A binder for this site on bacterial ATPase P had to cover leucine and tyrosine side chains while also accommodating the charges around them, arginines on one hand and acidic residues on the other. The candidate was a minibinder of 79 residues. All structures and binding effects described here were computed, and none was measured.

Target sequence: MLKIEIPGCEPLHLSDLVLDYNGTIAASGRLIDGVKERLEVLSQSLDIHVLTADTFGSVRSELSEAVCRLYVIPPGNQAQAKVDYVRRLGCEGVVCVGNGRNDTLMLGEAALGIAVIQSEGAFSRAVLSADVVTTDILDALDLVIHPLRLAATLRA

Starting binder sequence: MKERTIPQGKGKELIIRQYEDGNVEALLKLGGKVLAYYSSKTDEVEVLDKENLTEFDLEFFEFMAYKAARRLEYYLANQ

Predicted structure:
Amino acid sequence: MLKIEIPGCEPLHLSDLVLDYNGTIAASGRLIDGVKERLEVLSQSLDIHVLTADTFGSVRSELSEAVCRLYVIPPGNQAQAKVDYVRRLGCEGVVCVGNGRNDTLMLGEAALGIAVIQSEGAFSRAVLSADVVTTDILDALDLVIHPLRLAATLRA
Amino acid sequence: MKERTIPQGKGKELIIRQYEDGNVEALLKLGGKVLAYYSSKTDEVEVLDKENLTEFDLEFFEFMAYKAARRLEYYLANQ
């Protein structure tokens, strides 16, 4: 559990971190340098869920089961499957990070949505659905690790 | 007793109950029927209707039930 105090707002009571894999925490099928260390820190406070379509080998070779749960998205409507996963966790306890069209629904419904704009860009409506935008996945994770930065952005 | 209902899709609902004695219960329901049950007193999940449960539904229920017992109860006890 992670409580984040935001002046002028109700506090966030986060229990789960939901991450898209490709385009968010990975580039070209490989985990971005610095992500693993940050997930190890965050796993002390949050249950971490990595959503992936088909990349069993690279995710499992780079992230242990002790750090995160892996959810393989069923074929079909991926945007709906992602938001359904977040809904089943209970949206009010979830922070999501993503960048693509298929992240738009979950970014809007999570208690905290963080969009990342990296080398492949981001879907503009996904960015608009999020609460916070960063230009680097490490900065996005660091907002959750160091929540005073997040509070400075979100304070009313 | 405090009760929270979390939709699970396809008409299923996860119900988490917290009692004043510190006990936590979790129920997975479809309509009026309880498909699976958990109590923190036993720390065990009981499957009551296998026909209406997928393997994913059961695994996810177990995850949510154990989480509720460890985190939600601890969190409220430290207010």

In the starting model, the binder's helix laid F56, F60 and M64 across a patch formed by target Y71, Y85, R88 and L89, and set F63 against target D47, H49 and R69. Further along, binder K67 and R71 formed salt bridges with target D16 and D47, respectively. From the binder's first strand, I6 and Q8 met target R88, while R4 paired with target E92. Each mutant was made from, and compared with, the parent sequence, meaning the best binder up to that point.

Introduced into the binder, M to Y at position 64 gave a predicted affinity that was severely compromised. The methionine had rested against target L89, and with tyrosine the binder could not be placed reliably. A rigid, bulky ring probably did not fit where a flexible chain had.

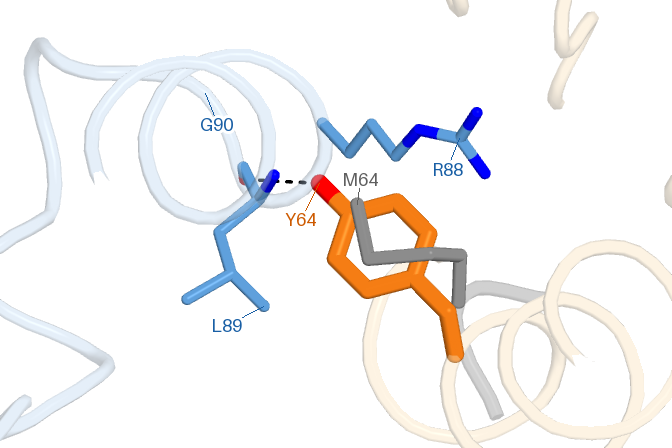
M to Y at position 64 near target R88, L89 and G90, with the old side chain in gray, the new one in orange and target residues in blue. These views use one predicted model apiece and draw its polar contacts as dashes; only those that persist from model to model count as bonds in the text.

The outcome of F to V at position 63 was a large loss of predicted binding. The ring had spanned target D47, H49 and R69, all strand residues, and the mutant had no dependable bound structure. Valine was likely too short for that surface, and its branching also suits a helix poorly.

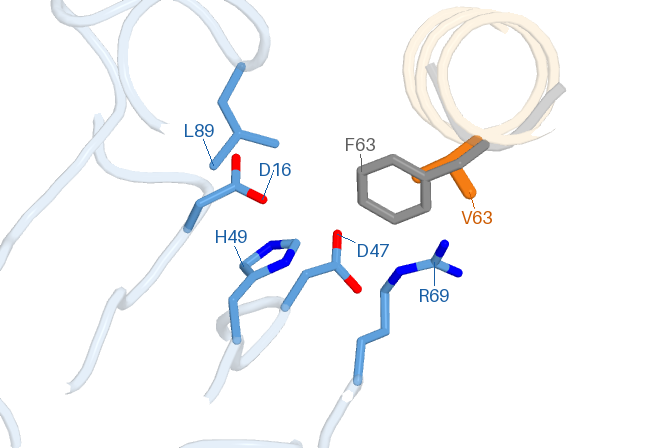
F to V at position 63, overlaid on the parent's pose beside target D47, H49 and R69.

Judged against the parent sequence, the mutant with I to L at position 6 had a much firmer predicted hold. This strand position shifted its packing from target R88 to the loop residue G90, and binder Y74 gained contact with target M1. Leucine branches farther from the backbone than isoleucine, which may have helped it settle against a glycine. The mutation was carried forward.

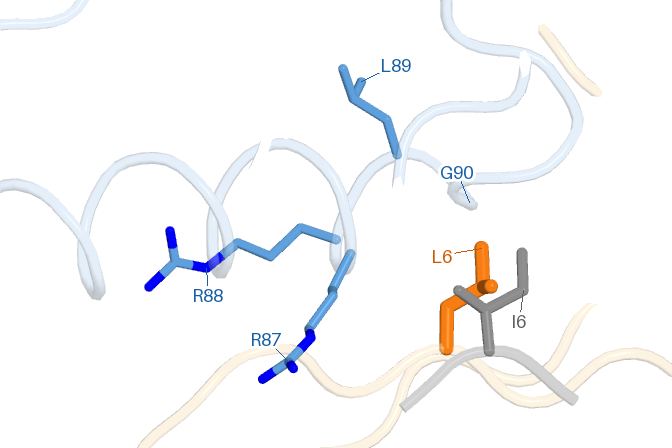
I to L at position 6, with target R87, R88, L89 and G90.

Q to E at position 8 was, by computation, a probable impairment, and a large one. The glutamine had lain against target R88, making hydrogen bonds that involved the backbone of each residue. Glutamate might seem a natural partner for arginine, yet no credible complex emerged, perhaps because its side chain cannot donate a hydrogen bond as an amide can.

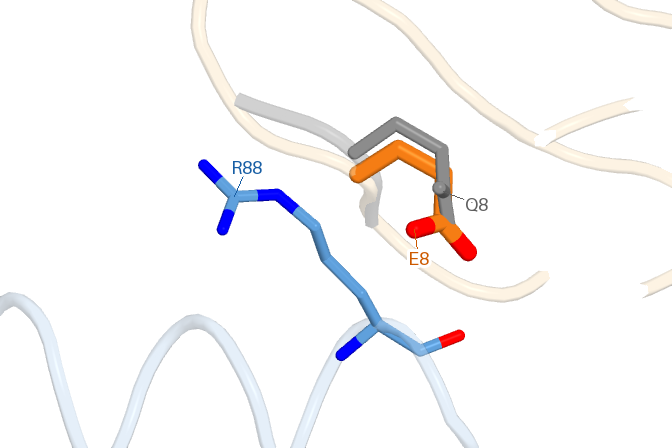
Q to E at position 8, overlaid on the parent's pose beside target R88.

When it came to F to L at position 63, modelled binding got far worse. Leucine is hydrophobic and comfortable in a helix, but it too left the binder's placement uncertain. Together with the valine result, this suggested that target D47, H49 and R69 called for the reach and flat face of a ring.

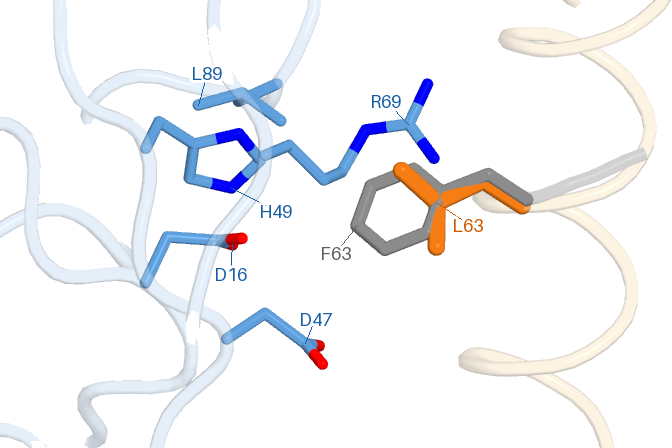
F to L at position 63, superimposed on the parent's pose with target D47, H49 and R69.

Introduced together, L to R at position 6 and K to A at position 67 sharply reduced the expected affinity. In the parent, L6 had packed against target G90, while K67 had made a hydrogen bond to target S15 and a salt bridge to D16. No trustworthy arrangement was found for the mutant. Adding a charge at a packing position and removing one from an ion pair could each have been responsible.

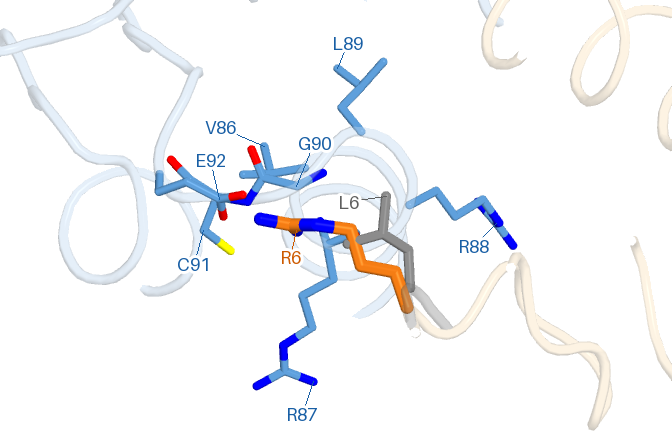
L to R at position 6, overlaid on the parent's pose near target R88, G90 and E92.

The outcome of F to I at position 56 with E to L at position 59 was a loss of predicted binding. I56 kept the contact with target Y71 and added R88, while position 59 only grazed target R69, as before. Binder Q8 and D57 gained polar links to target R88, and binder F63 reached target L89, but the packing of binder L6 and Y74 disappeared. The new contacts evidently did not compensate, and neither mutation could be singled out.

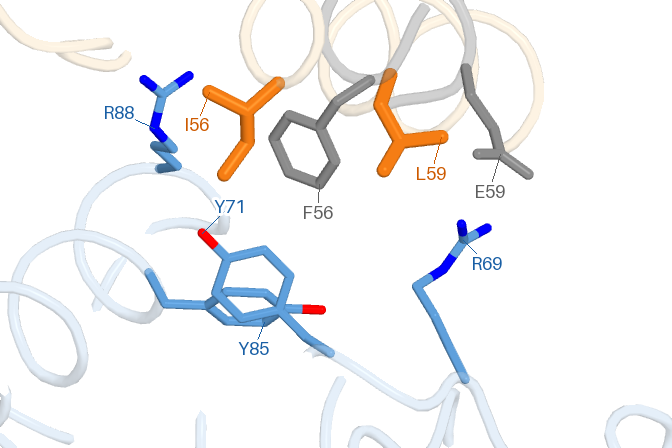
F to I at position 56 and E to L at position 59, with target R69, Y71, Y85 and R88.

Compared with the parent sequence, Q to Y at position 8 left the computed hold far looser. The close fit to target R88 gave way to a complex too uncertain to interpret. With both an acid and an aromatic ring faring badly, glutamine's particular size and hydrogen bonding appeared to matter.

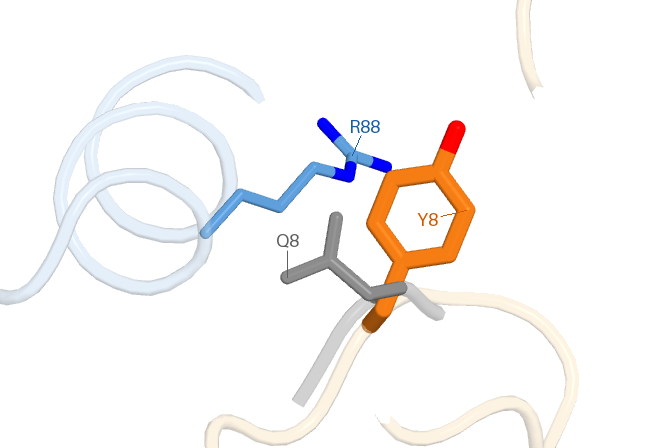
Q to Y at position 8, superimposed on the parent's pose next to target R88.

F to E at position 60 with Y to W at position 74 amounted to a severe predicted impairment. F60 had nestled among target Y85, R88 and L89, and Y74 had touched target M1; the mutant had no well-defined docking. A carboxylate in that hydrophobic patch was a plausible cause, although the larger ring at position 74 was not tested separately.

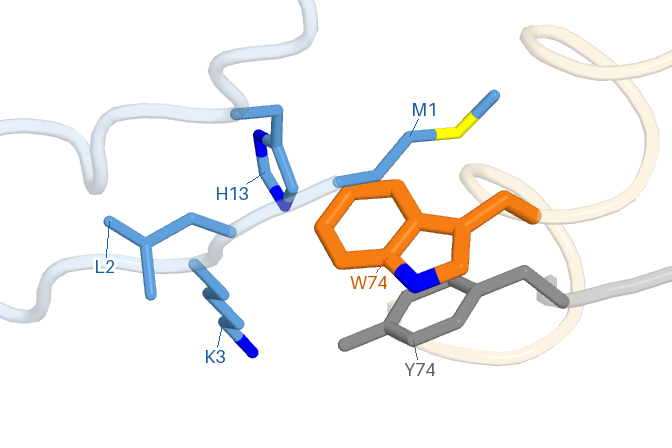
Y to W at position 74, with target M1, L2, K3 and H13.

As for K to F at position 67, predicted binding got much worse. The lysine had engaged target S15 and D16, and with phenylalanine the model could not settle on a binding mode. A nonpolar ring offers neither a donor to serine nor a countercharge to aspartate, which likely explained the loss.

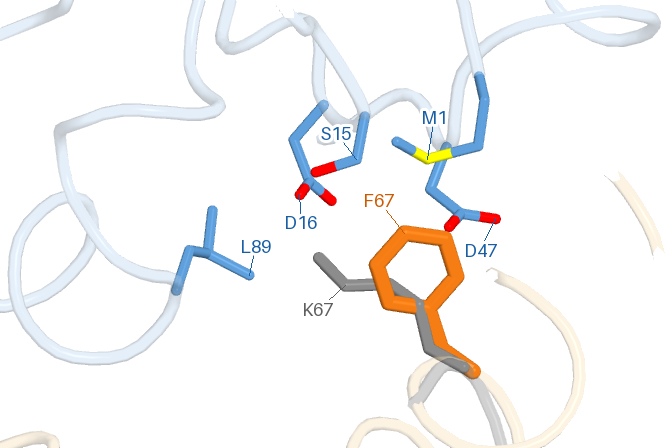
K to F at position 67, overlaid on the parent's pose near target S15, D16 and D47.

Placed in the binder's helix, E to D at position 59 gave an improved predicted affinity. Where glutamate had merely brushed target R69, aspartate formed a salt bridge with it, although binder Y74 lost contact with target M1. Since the charge was unchanged, the shorter chain presumably positioned it better. This mutation joined L6 in the parent sequence.

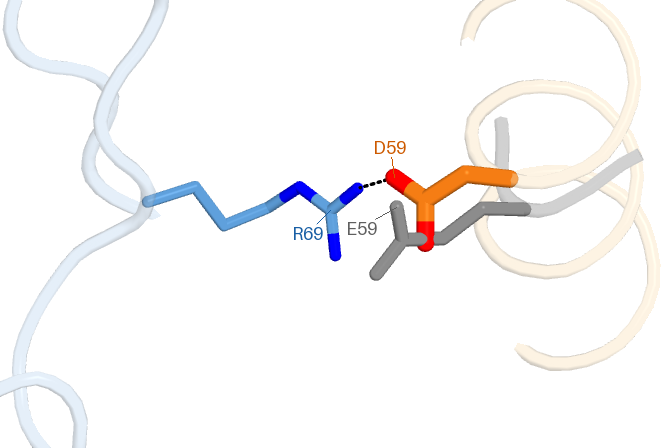
E to D at position 59, beside target R69.

The result of F to M at position 56 was a loss of computed binding. In this parent the ring had covered target Y71, Y85 and R88, whereas methionine reached only Y71. Binder Q8 also lost its backbone hydrogen bond to target R88, so the ring may have helped hold that arginine in place.

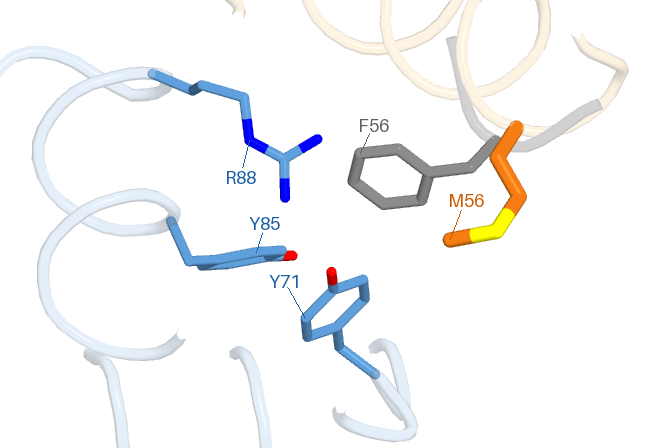
F to M at position 56, with target Y71, Y85 and R88.

Judged against the parent sequence, R to N at position 4 made the predicted hold neither firmer nor looser. The arginine, though paired with target E92 in the starting model, only skimmed target L89 and G90 in this parent. Asparagine made no lasting contact, and apparently little was given up. The parent kept R4.

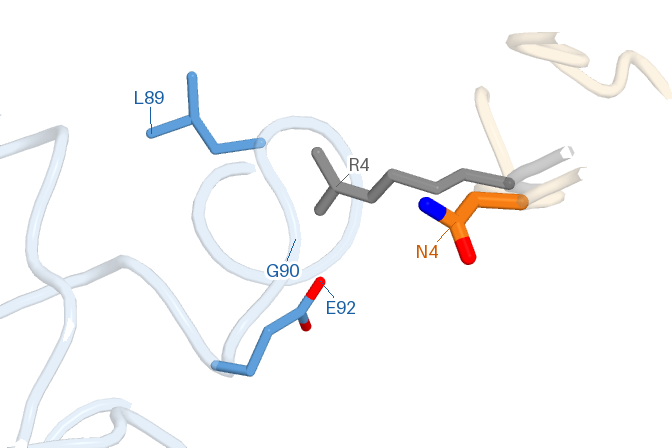
R to N at position 4, near target L89, G90 and E92.

K to S at position 12 was computed to be a probable wash. This position lay on the binder's second strand, where neither side chain engaged the target consistently, which fitted the neutral result. The mutation was not retained.

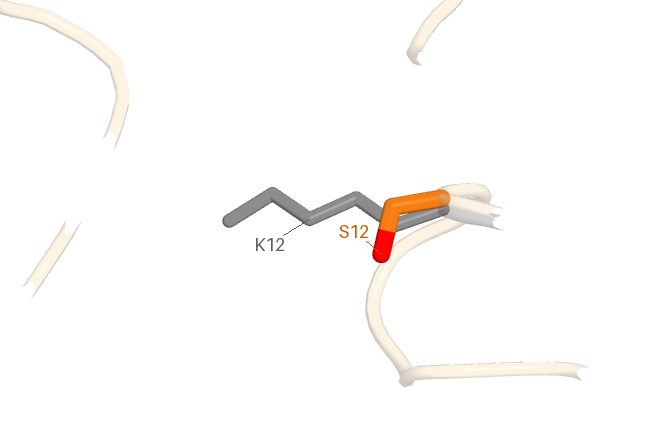
K to S at position 12, with no target residue near enough to be drawn.

With R to S at position 4, expected binding stayed about where it was. Serine, like asparagine, gave up the glancing contact with target L89 and G90 and found no stable replacement. The position seemed peripheral, and the parent sequence was unchanged.

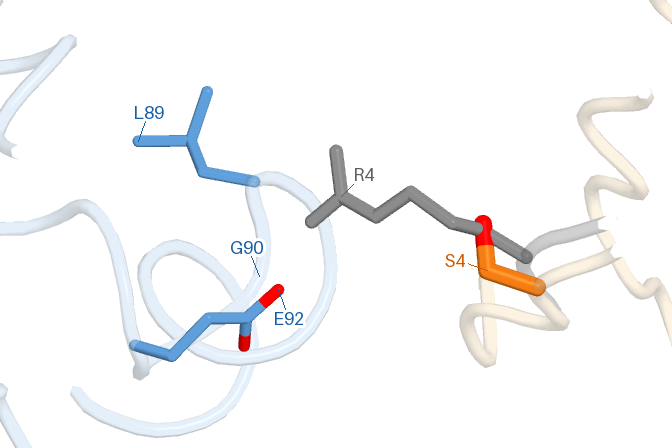
R to S at position 4, near target L89, G90 and E92.

Introduced into the binder, M to K at position 64 greatly compromised the modelled affinity. Lysine still lay against target L89 and even added salt bridges to target D16 and D47. However, binder K67 lost its bridge to target D16, binder R71 moved from target M1 to S43 and S45, and binder L6 slid from target G90 to L89. The added charge seemed to compete for acids that already had a partner, disturbing the wider interface.

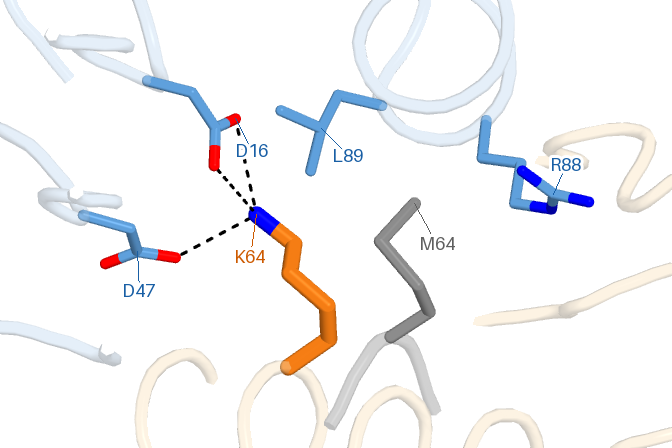
M to K at position 64, with target D16, D47, R88 and L89.

The outcome of Q to E at position 8 with F to M at position 60 was a heavy loss of predicted binding. Both original residues had contacted target R88, with F60 also covering target Y85 and L89, and the mutant could not be docked convincingly. Glutamate at position 8 had been very damaging alone, so this result said little about methionine at position 60.

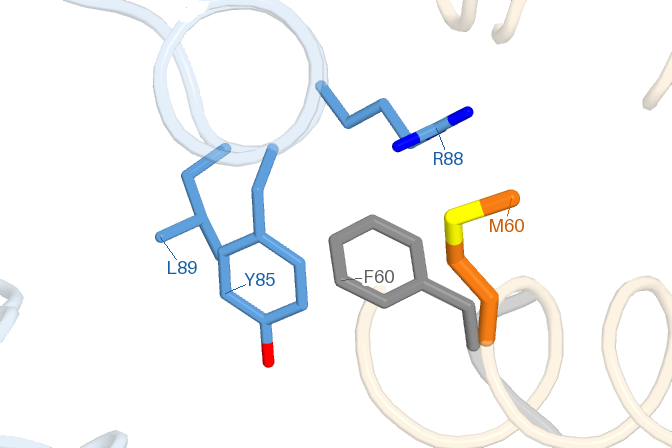
F to M at position 60, overlaid on the parent's pose with target Y85, R88 and L89.

Set against the parent sequence, the mutant with K to R at position 67 and L to A at position 72 had a firmer predicted hold. R67 bridged target D16 and D47, just as lysine had in this parent, and binder R71 regained a salt bridge to target D47. Neither residue at position 72 made a persistent target contact. Arginine's broad charged group may have suited the two acids better, or alanine may have acted indirectly through the helix, but the effects were not separated. Both mutations were kept.

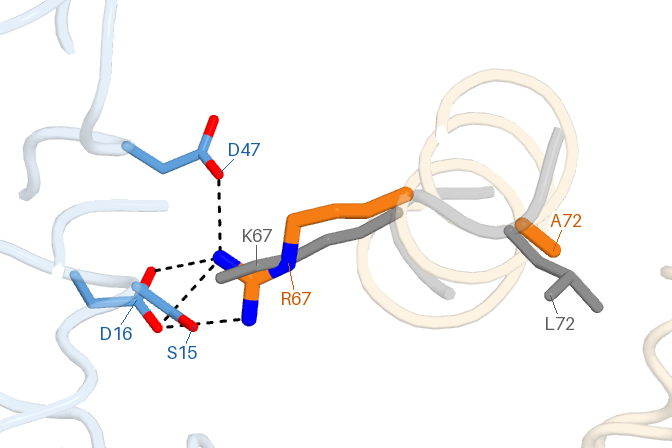
K to R at position 67 and L to A at position 72, with target S15, D16 and D47.

The best design overall thus combined I to L at position 6, E to D at position 59, K to R at position 67 and L to A at position 72. It was predicted to bind far better than the starting binder, and its interface was modelled with confidence.

Final binder sequence: MKERTLPQGKGKELIIRQYEDGNVEALLKLGGKVLAYYSSKTDEVEVLDKENLTEFDLDFFEFMAYRAARRAEYYLANQ

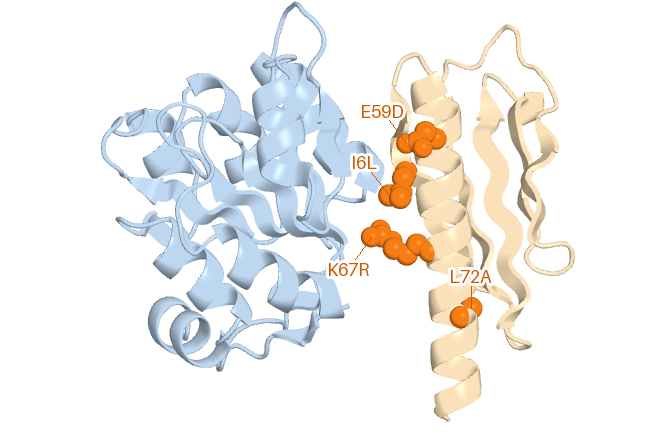
The whole final complex, with the target in pale blue, the binder in pale orange and side chains that differ from the start as orange spheres.

Taken together, the predictions favored a binder helix with a closely fitted nonpolar face: aromatic rings at position 56 for target Y71, Y85 and R88 and at position 63 for target D47, H49 and R69, and a flexible, uncharged methionine at position 64 for target L89. Binder F60 belonged to the same face, though it was only changed alongside other mutations. Around this core they favored a short acid at position 59 for target R69 and basic residues at positions 67 and 71 for target D16 and D47, with binder R67 and A72 supported as a pair. On the binder's strand they preferred leucine at position 6 against target G90 and glutamine at position 8 against target R88, while positions 4 and 12 tolerated the small polar replacements tried. They weighed against swapping the interface rings for aliphatic chains, replacing the amide at position 8, making position 67 nonpolar, and putting a bulky ring or a positive charge at position 64, even when that charge made new salt bridges.